The starting design was a 120-residue nanobody set against a largely helical site on a YpoC-like domain-containing protein from Cytobacillus. All structures and binding effects described here were computed, not measured in a laboratory.

Target sequence: MNERLKRLQHPFFNNIQDQVGEFVPFYYERKLYQGIASEKPWEESERFIAMILKEWDQLKIRLKSAHQQRNKQEAEQLMVLGVALLVQYVYWLNEKPVSLDEQQIGDGLVHLPFNFADRLQFIMGQPALHLAFIQLIELINEVIKLDAKNRIRKKHSKQ

Starting nanobody: EVQLAESGGGLVEPGGSLRLSCAASGRTSSIVVYGWGRQAPGKQRELVATISSKGNPWYVDSVKGRFTISRDNAKNTVYLQMNSLKPEDTAVYYCNAFTLVSPDKLSSSWGQGTQVTVSS

Here is the predicted structure of the unmutated complex.
């Protein structure tokens, strides 16, 4: 049990439980790795990805405001949530539960934005930087495009 | 392209100190962030410390208060001062640079690494 939960241990996300927010990162993966029955977004992801994008739209407004006010502490806290949304989206698009104990986050996934590992590492190393926020916006937009392509392929395959 | 050359690794007793240096060459004007990563045997490589072009540092929690990153822009050199070293700091330490060629072309370069060993 504890060995499987190590798949969700990553220093960037250590304090996420203490943050204000409606979204609970990695909730479904935690249930899976605990052996508790729950929904599995990576098996039927469309509704859950729609929820991710709704949360991202709200978070983006808050991040924009935090940067306008030069509130670096708030920007950093919100970026932790934003990166969690991105990671969930990428893994669920690839039909896999999130695992953070890989060599690099996203390792072994087929559908990834260009330079995903490097760009994510940059964000995680300077999360309050405005450039990190721009990179997160671009990464999520790229995943949206990959998702659209993947949905076309899936419709073709089911026929 | 950016080339990175690390130096300053070695063997040190627990509680000791080391200073790592990294010289950058090539297209150094496009570097937006320098960093240091480390990889212990059997573990993933982790970012340890970064520093922006404006000198704003970031540290992973396990090294806060013990490690200090700094940069000398005139020499294109970044440093990692490591104090109060512990056996769990034993790893290969890699210099890292994030470059931005265009607004959506961020990439990283890594050095070859320098071994740091902390043991009695």
């Amino acid at each position: 049990m504890n060995e499987r939960l190590k798949r969700l241990q990553h220093p960037f996300f250590n304090n996420i439980q203490d943050q204000v927010g409606e979204f609970v990162p990695f909730y479904y993966e935690r249930k899976l790795y605990q052996g508790i029955a729950s929904e599995k977004p990576w098996e039927e992801s469309e509704r859950f990805i729609a929820m991710i994008l709704k949360e991202w739209d709200q978070l983006k407004i808050r991040l924009k405001s935090a940067h306008q006010q030069r509130n670096k502490q708030e920007a950093e806290q919100l970026m932790v949530l934003g990166v969690a949304l991105l990671v969930q989206y990428v893994y669920w698009l690839n039909e896999k539960p999130v695992s953070l104990d890989e060599q690099q986050i996203g390792d072994g996934l087929v559908h990834l934005p260009f330079n995903f590992a490097d760009r994510l590492q940059f964000i995680m190393g300077q999360p309050a930087l405005h450039l990190a926020f721009i990179q997160l916006i671009e990464l999520i937009n790229e995943v949206i495009k990959l998702d659209a392509k993947n949905r076309i392929r899936k419709k073709h395959s089911k026929q | 392209e950016v080339q990175l050359a690390e130096s300053g690794g070695g063997l040190v007793e627990p509680g000791g100190s080391l200073r790592l240096s990294c010289a950058a060459s090539g297209r150094t004007s496009s570097i937006v962030v320098y960093g240091w990563g480390r990889q212990a045997p059997g573990k993933q490589r982790e970012l340890v410390a970064t520093i922006s072009s404006k000198g704003n540092p970031w540290y992973v929690d396990s090294v806060k208060g013990r490690f200090t990153i700094s940069r000398d822009n005139a020499k294109n050199t970044v440093y990692l001062q490591m104090n109060s070293l512990k056996p769990e700091d034993t790893a290969v330490y890699y210099c890292n640079a994030f470059t931005l060629v265009s607004p959506d072309k961020l990439s990283s370069s890594w050095g070859q690494g320098t071994q740091v060993t902390v043991s009695s």

Residues are numbered sequentially along each chain, without an antibody numbering scheme. In CDR1, Val32 rested on target Leu131, and Val33 on target Phe122 and Gln126. In CDR2, Thr50 and the Asn56 backbone hydrogen-bonded to the target's Gly125–Gln126 stretch. In CDR3, Phe98 and Leu106 lay against target Phe122, while Leu106 and Ser108 made backbone hydrogen bonds to target Asn115 and Asp118, respectively. Framework Gln44 reached the target's Asp101–Gln103 loop.

Each candidate carried replacements in the nanobody and was compared with the template, the best design up to that point.

The first candidate, with Val33→Pro and Asn96→Ala, was predicted to be a far weaker hit than the template and had no reliable pose. Val33 had packed on target Phe122 and Gln126, whereas CDR3's Asn96 had no steady contact. Proline may have distorted CDR1, but the two effects could not be separated.

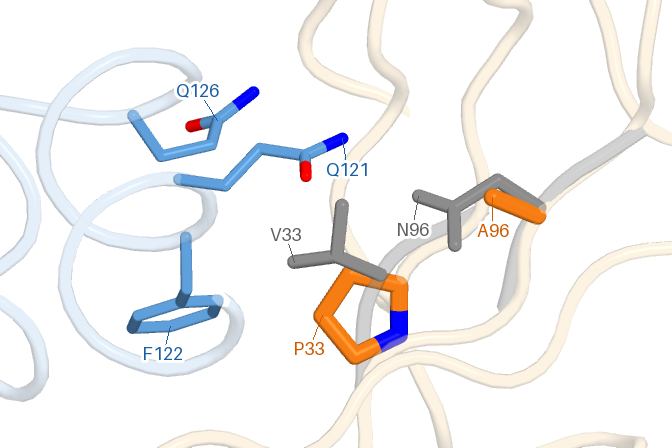
Val33→Pro and Asn96→Ala laid onto the template's pose near target Gln121, Phe122 and Gln126, with old side chains gray, new ones orange and target residues blue. These views use one predicted model apiece and draw its polar contacts as dashes; the description keeps to bonds found in a majority of the models.

Pro57→Tyr in CDR2 with Asp104→Ser in CDR3 was likely neutral for binding. Position 57 only grazed target Gln126 either way, and serine brushed target Arg119 and Glu142 as well as the Glu138 that aspartate had skimmed. Elsewhere, binder Asn56 gained a hydrogen bond to target Lys72, while binder Val60 left target Pro11.

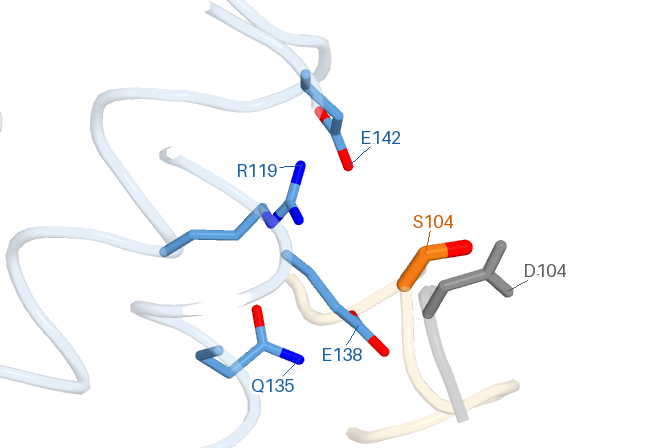
Asp104→Ser beside target Arg119, Gln135, Glu138 and Glu142.

With Ser52→Thr in CDR2, the modelled interface was about as good as the template's. Serine had hardly reached target Gln126, while threonine, one methyl larger, packed on Gln126 and Leu129. The added contact brought no clear gain.

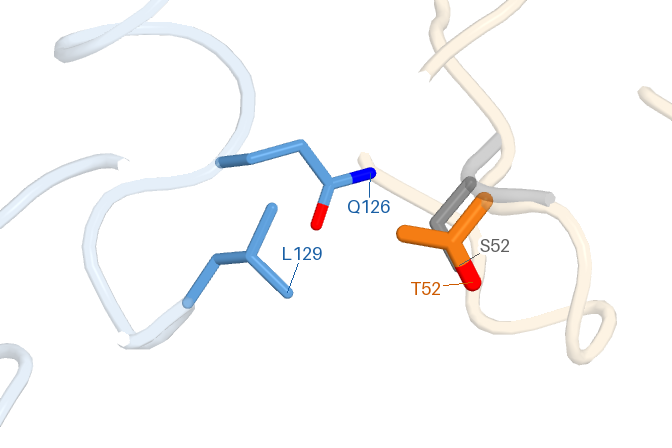
Ser52→Thr beside target Gln126 and Leu129.

The candidate with Val32→Thr and Pro103→Asp was expected to bind more weakly than the template, and its placement was uncertain. Threonine put a hydroxyl where valine had met target Leu131, and aspartate brought negative charge to a CDR3 position near target Glu138. Either mismatch could have been responsible.

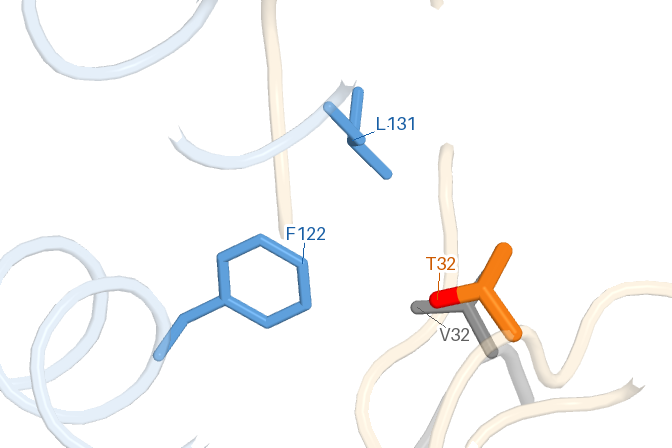
Val32→Thr beside target Phe122 and Leu131.

The Ile51→Lys variant was a weaker predicted binder than the template, with no dependable pose. This CDR2 isoleucine had scarcely touched target Gln126, so lost contact explains little. It may instead have supported the nanobody's own fold.

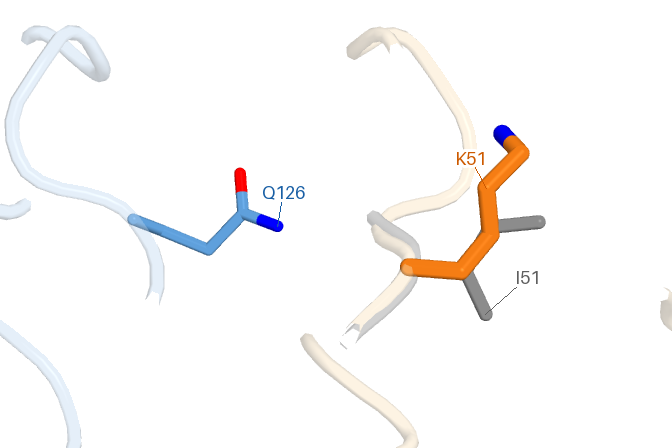
Ile51→Lys near target Gln126.

Thr50→Val seemed to diminish predicted affinity greatly, leaving no trustworthy pose. Threonine had packed on target Gly125 and hydrogen-bonded to its backbone and to Gln126. Valine has nearly the same shape but no hydroxyl, which suggests that the hydrogen bonding was what mattered.

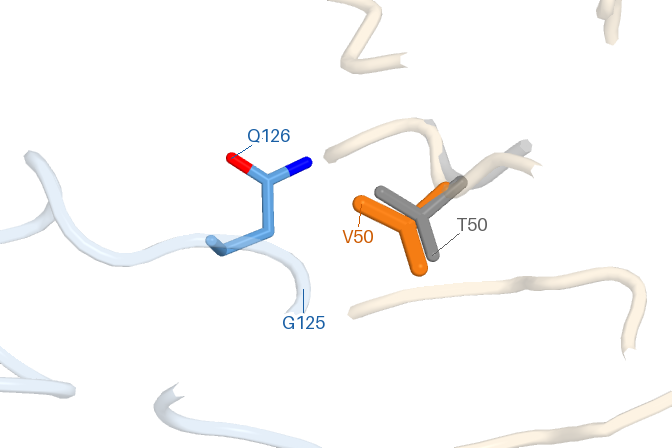
Thr50→Val beside target Gly125 and Gln126.

Pro103→Ile with Leu106→Trp gave a much weaker predicted hit that could not be placed with confidence. Pro103 had only skimmed target Gln135 and Glu138, but Leu106 had lain against target Arg119 and Phe122 while its backbone bonded to Asn115. Crowding by tryptophan was plausible, though neither replacement was isolated.

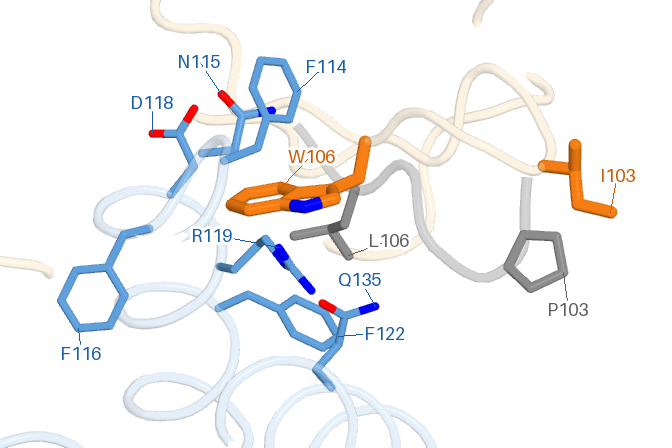
Leu106→Trp and Pro103→Ile laid onto the template's pose near target Phe114, Asn115, Phe116, Asp118, Arg119, Phe122 and Gln135.

Leu106→Tyr alone was likely very detrimental to binding, and no convincing pose emerged. As with tryptophan, the space beside target Phe122 probably could not take an aromatic ring while keeping the binder backbone within reach of Asn115.

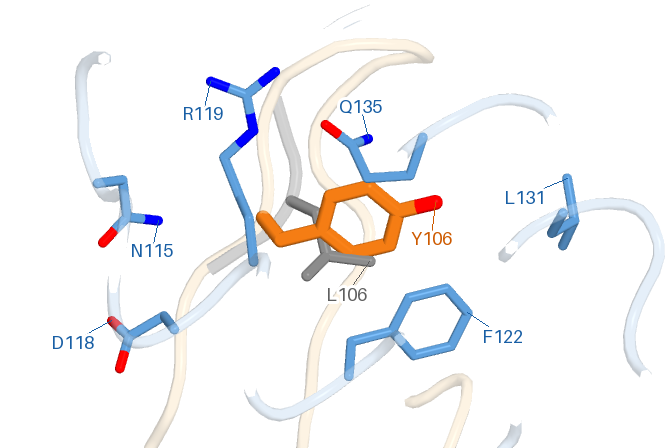
Leu106→Tyr among target Asn115, Asp118, Arg119, Phe122, Leu131 and Gln135.

For Val33→Pro with Asp104→Gly, the computed interface was far poorer than the template's, with no settled pose. Proline again removed the valine that lay on target Phe122 and Gln126. Asp104 had merely brushed target Glu138, but glycine could have loosened CDR3, so the cause remained ambiguous.

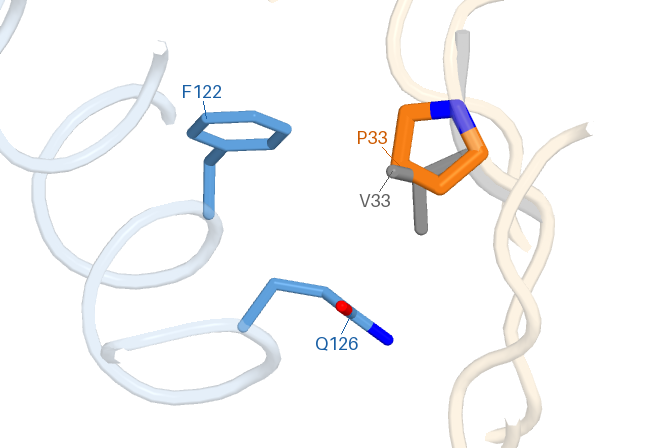
Val33→Pro laid onto the template's pose beside target Phe122 and Gln126.

The Pro103→Tyr variant was predicted to bind more tightly than the template. Where proline had grazed target Gln135 and Glu138, tyrosine packed on target Ile134. Covering that hydrophobic side chain may have helped, even though binder Val60 lost its contact with target Pro11. This candidate became the template.

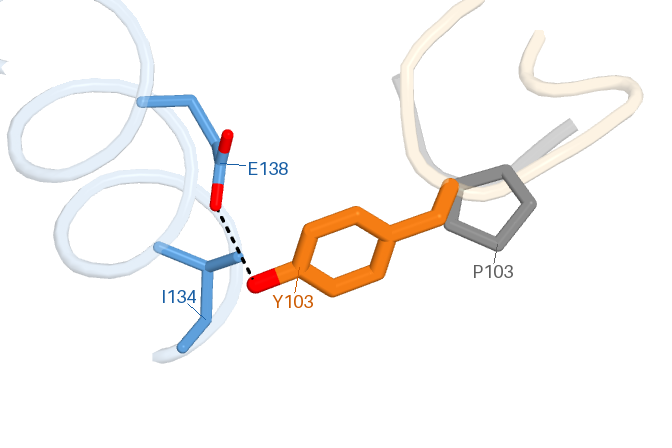
Pro103→Tyr beside target Ile134 and Glu138.

The Asp104→Gly variant was a far weaker predicted binder than this template and lacked a reliable pose. Asp104 had no steady target contact, and serine had earlier been tolerated here alongside another replacement. Glycine's backbone flexibility was therefore a likelier cause than the lost charge.

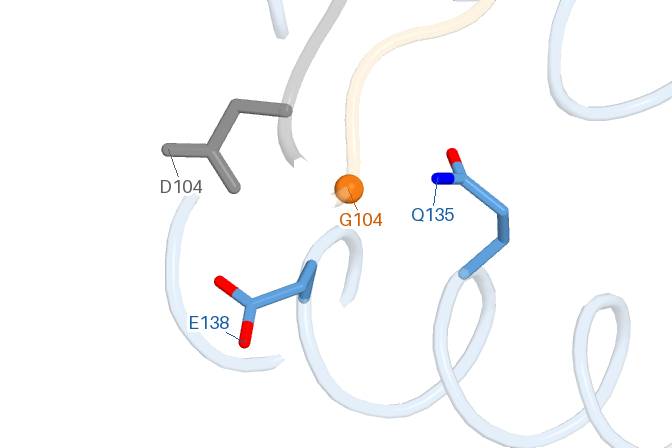
Asp104→Gly laid onto the template's pose near target Gln135 and Glu138.

Trp58→Arg in CDR2 seemed to enhance predicted affinity. Tryptophan had packed on target Gly125 and Pro127. Arginine kept the Pro127 contact and added a salt bridge to target Glu76 and a hydrogen bond to the Met124 backbone. Its long, positively charged side chain apparently suited these polar partners better. The replacement joined Tyr103 in the template.

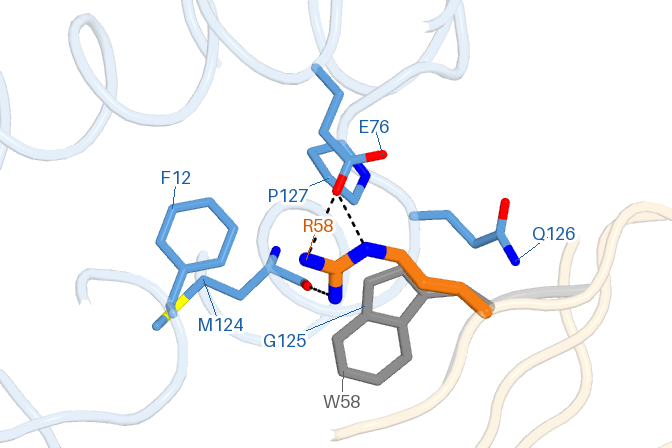
Trp58→Arg among target Phe12, Glu76, Met124, Gly125, Gln126 and Pro127.

Lys105→Tyr in CDR3 made a far weaker predicted hit, with an uncertain pose. Lysine had held no steady contact with the target, so the contacts did not explain this result.

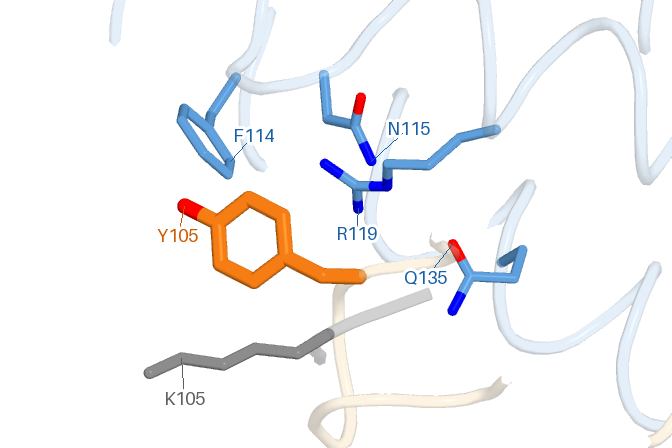
Lys105→Tyr laid onto the template's pose near target Phe114, Asn115, Arg119 and Gln135.

Asn56→Asp was likely neutral for binding. Aspartate kept the backbone hydrogen bond to target Gln126 and formed a salt bridge with target Lys72. The cost of taking charged groups out of water may have offset their attraction, and the template kept asparagine.

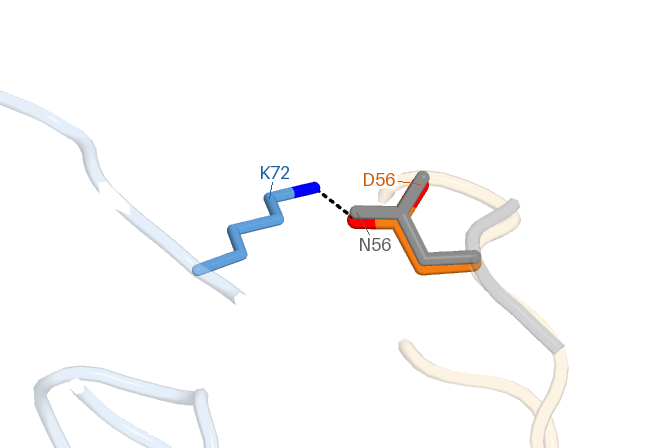
Asn56→Asp beside target Lys72.

With Leu106→Ile and Ser108→Ala, the modelled interface was better than the template's. Isoleucine kept leucine's backbone bond to target Asn115 and its packing, which by now involved Phe122 and Gln135. Serine had hydrogen-bonded to target Asp118, whereas alanine packed on it and bonded through the backbone. Binder Asp104 also gained a backbone hydrogen bond to target Gln135. CDR3 may have seated more snugly, but neither replacement could be credited alone. Both entered the template.

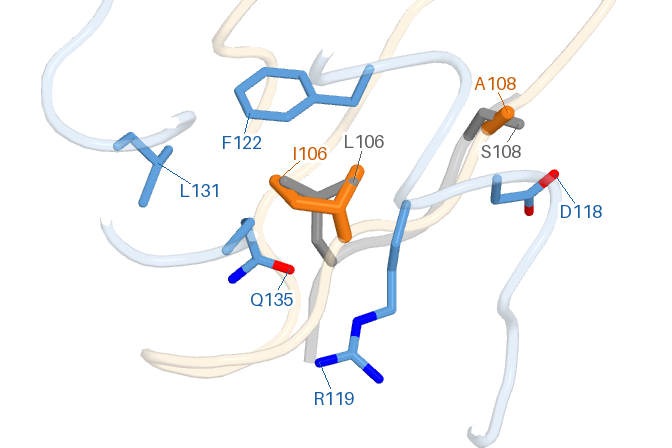
Leu106→Ile and Ser108→Ala among target Asp118, Arg119, Phe122, Leu131 and Gln135.

Asn56→Asp, made on this new template, was expected to bind about as well as it did. The salt bridge to target Lys72 returned, and the backbone bond to Gln126 remained. Binder Lys105 now paired with target Glu142 but also approached the like-charged Arg119. The replacement was not kept.

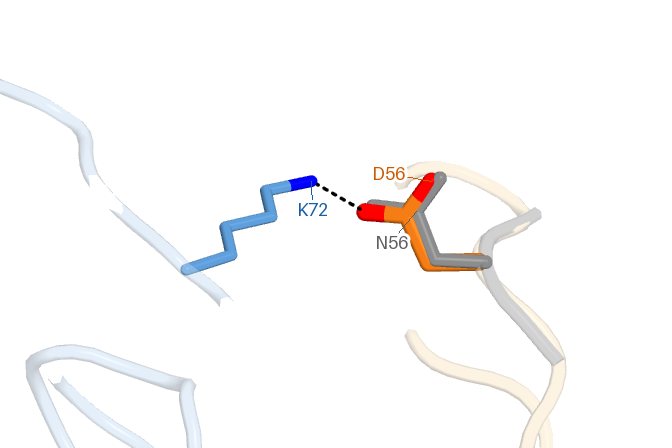
Asn56→Asp on the updated template, beside target Lys72.

The Ala108→Tyr variant was a much weaker predicted binder than the template. Tyrosine packed on target Asp118 and Gln121 and hydrogen-bonded to Gln121, while binder Arg58 and Tyr103 picked up contacts with target Phe12 and Ile134, respectively. However, the backbone bonds from position 108 to target Asp118 and from Ile106 to target Asn115 both disappeared. The ring probably pried CDR3 away, costing more than the new contacts repaid.

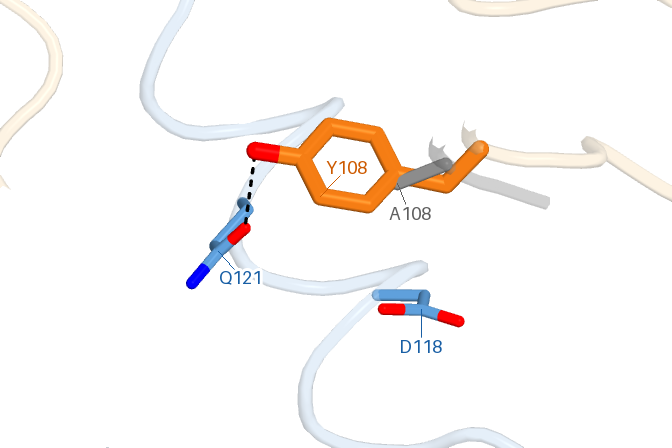
Ala108→Tyr beside target Asp118 and Gln121.

The best design overall carried Trp58→Arg, Pro103→Tyr, Leu106→Ile and Ser108→Ala. It was predicted to bind far better than the starting nanobody, with a confidently modelled interface.

Final nanobody: EVQLAESGGGLVEPGGSLRLSCAASGRTSSIVVYGWGRQAPGKQRELVATISSKGNPRYVDSVKGRFTISRDNAKNTVYLQMNSLKPEDTAVYYCNAFTLVSYDKISASWGQGTQVTVSS

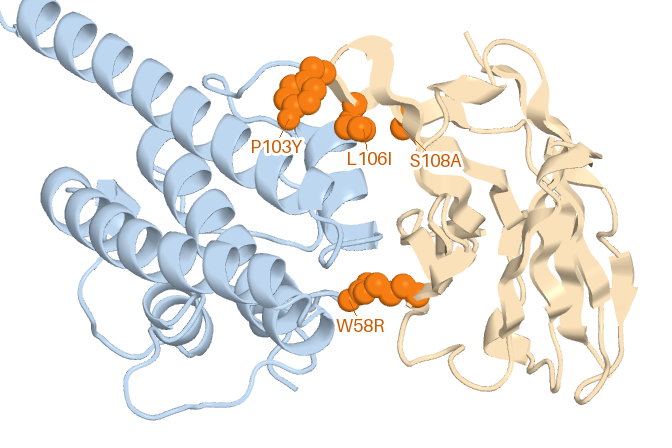
The final complex, with the target pale blue, the binder pale orange and the side chains that differ from the start as orange spheres.

For this target, the predictions favored a hydrophobic patch around target Phe122, supplied by binder Val32, Val33, Phe98 and Ile106. Around it they favored a hydroxyl at binder position 50 for target Gly125 and Gln126, and arginine at 58 for target Glu76 and the Met124 backbone. Framework Gln44, Leu47 and Val60 also made contact but were never varied. In CDR3, an aliphatic residue at 106 and a small one at 108 were compatible with backbone bonding to target Asn115 and Asp118. Tyrosine was favored at 103, although its contact with target Ile134 was not steady in the final model.

The predictions argued against aromatic rings at binder positions 105, 106 and 108, glycine at 104, valine at 50 and lysine at 51. Proline at 33, threonine at 32 and aspartate at 103 were suspect, but were tested only in combinations. Extra contacts at 52 and 56 offered no clear gain, and preserving the existing hydrogen bonds appeared to matter more.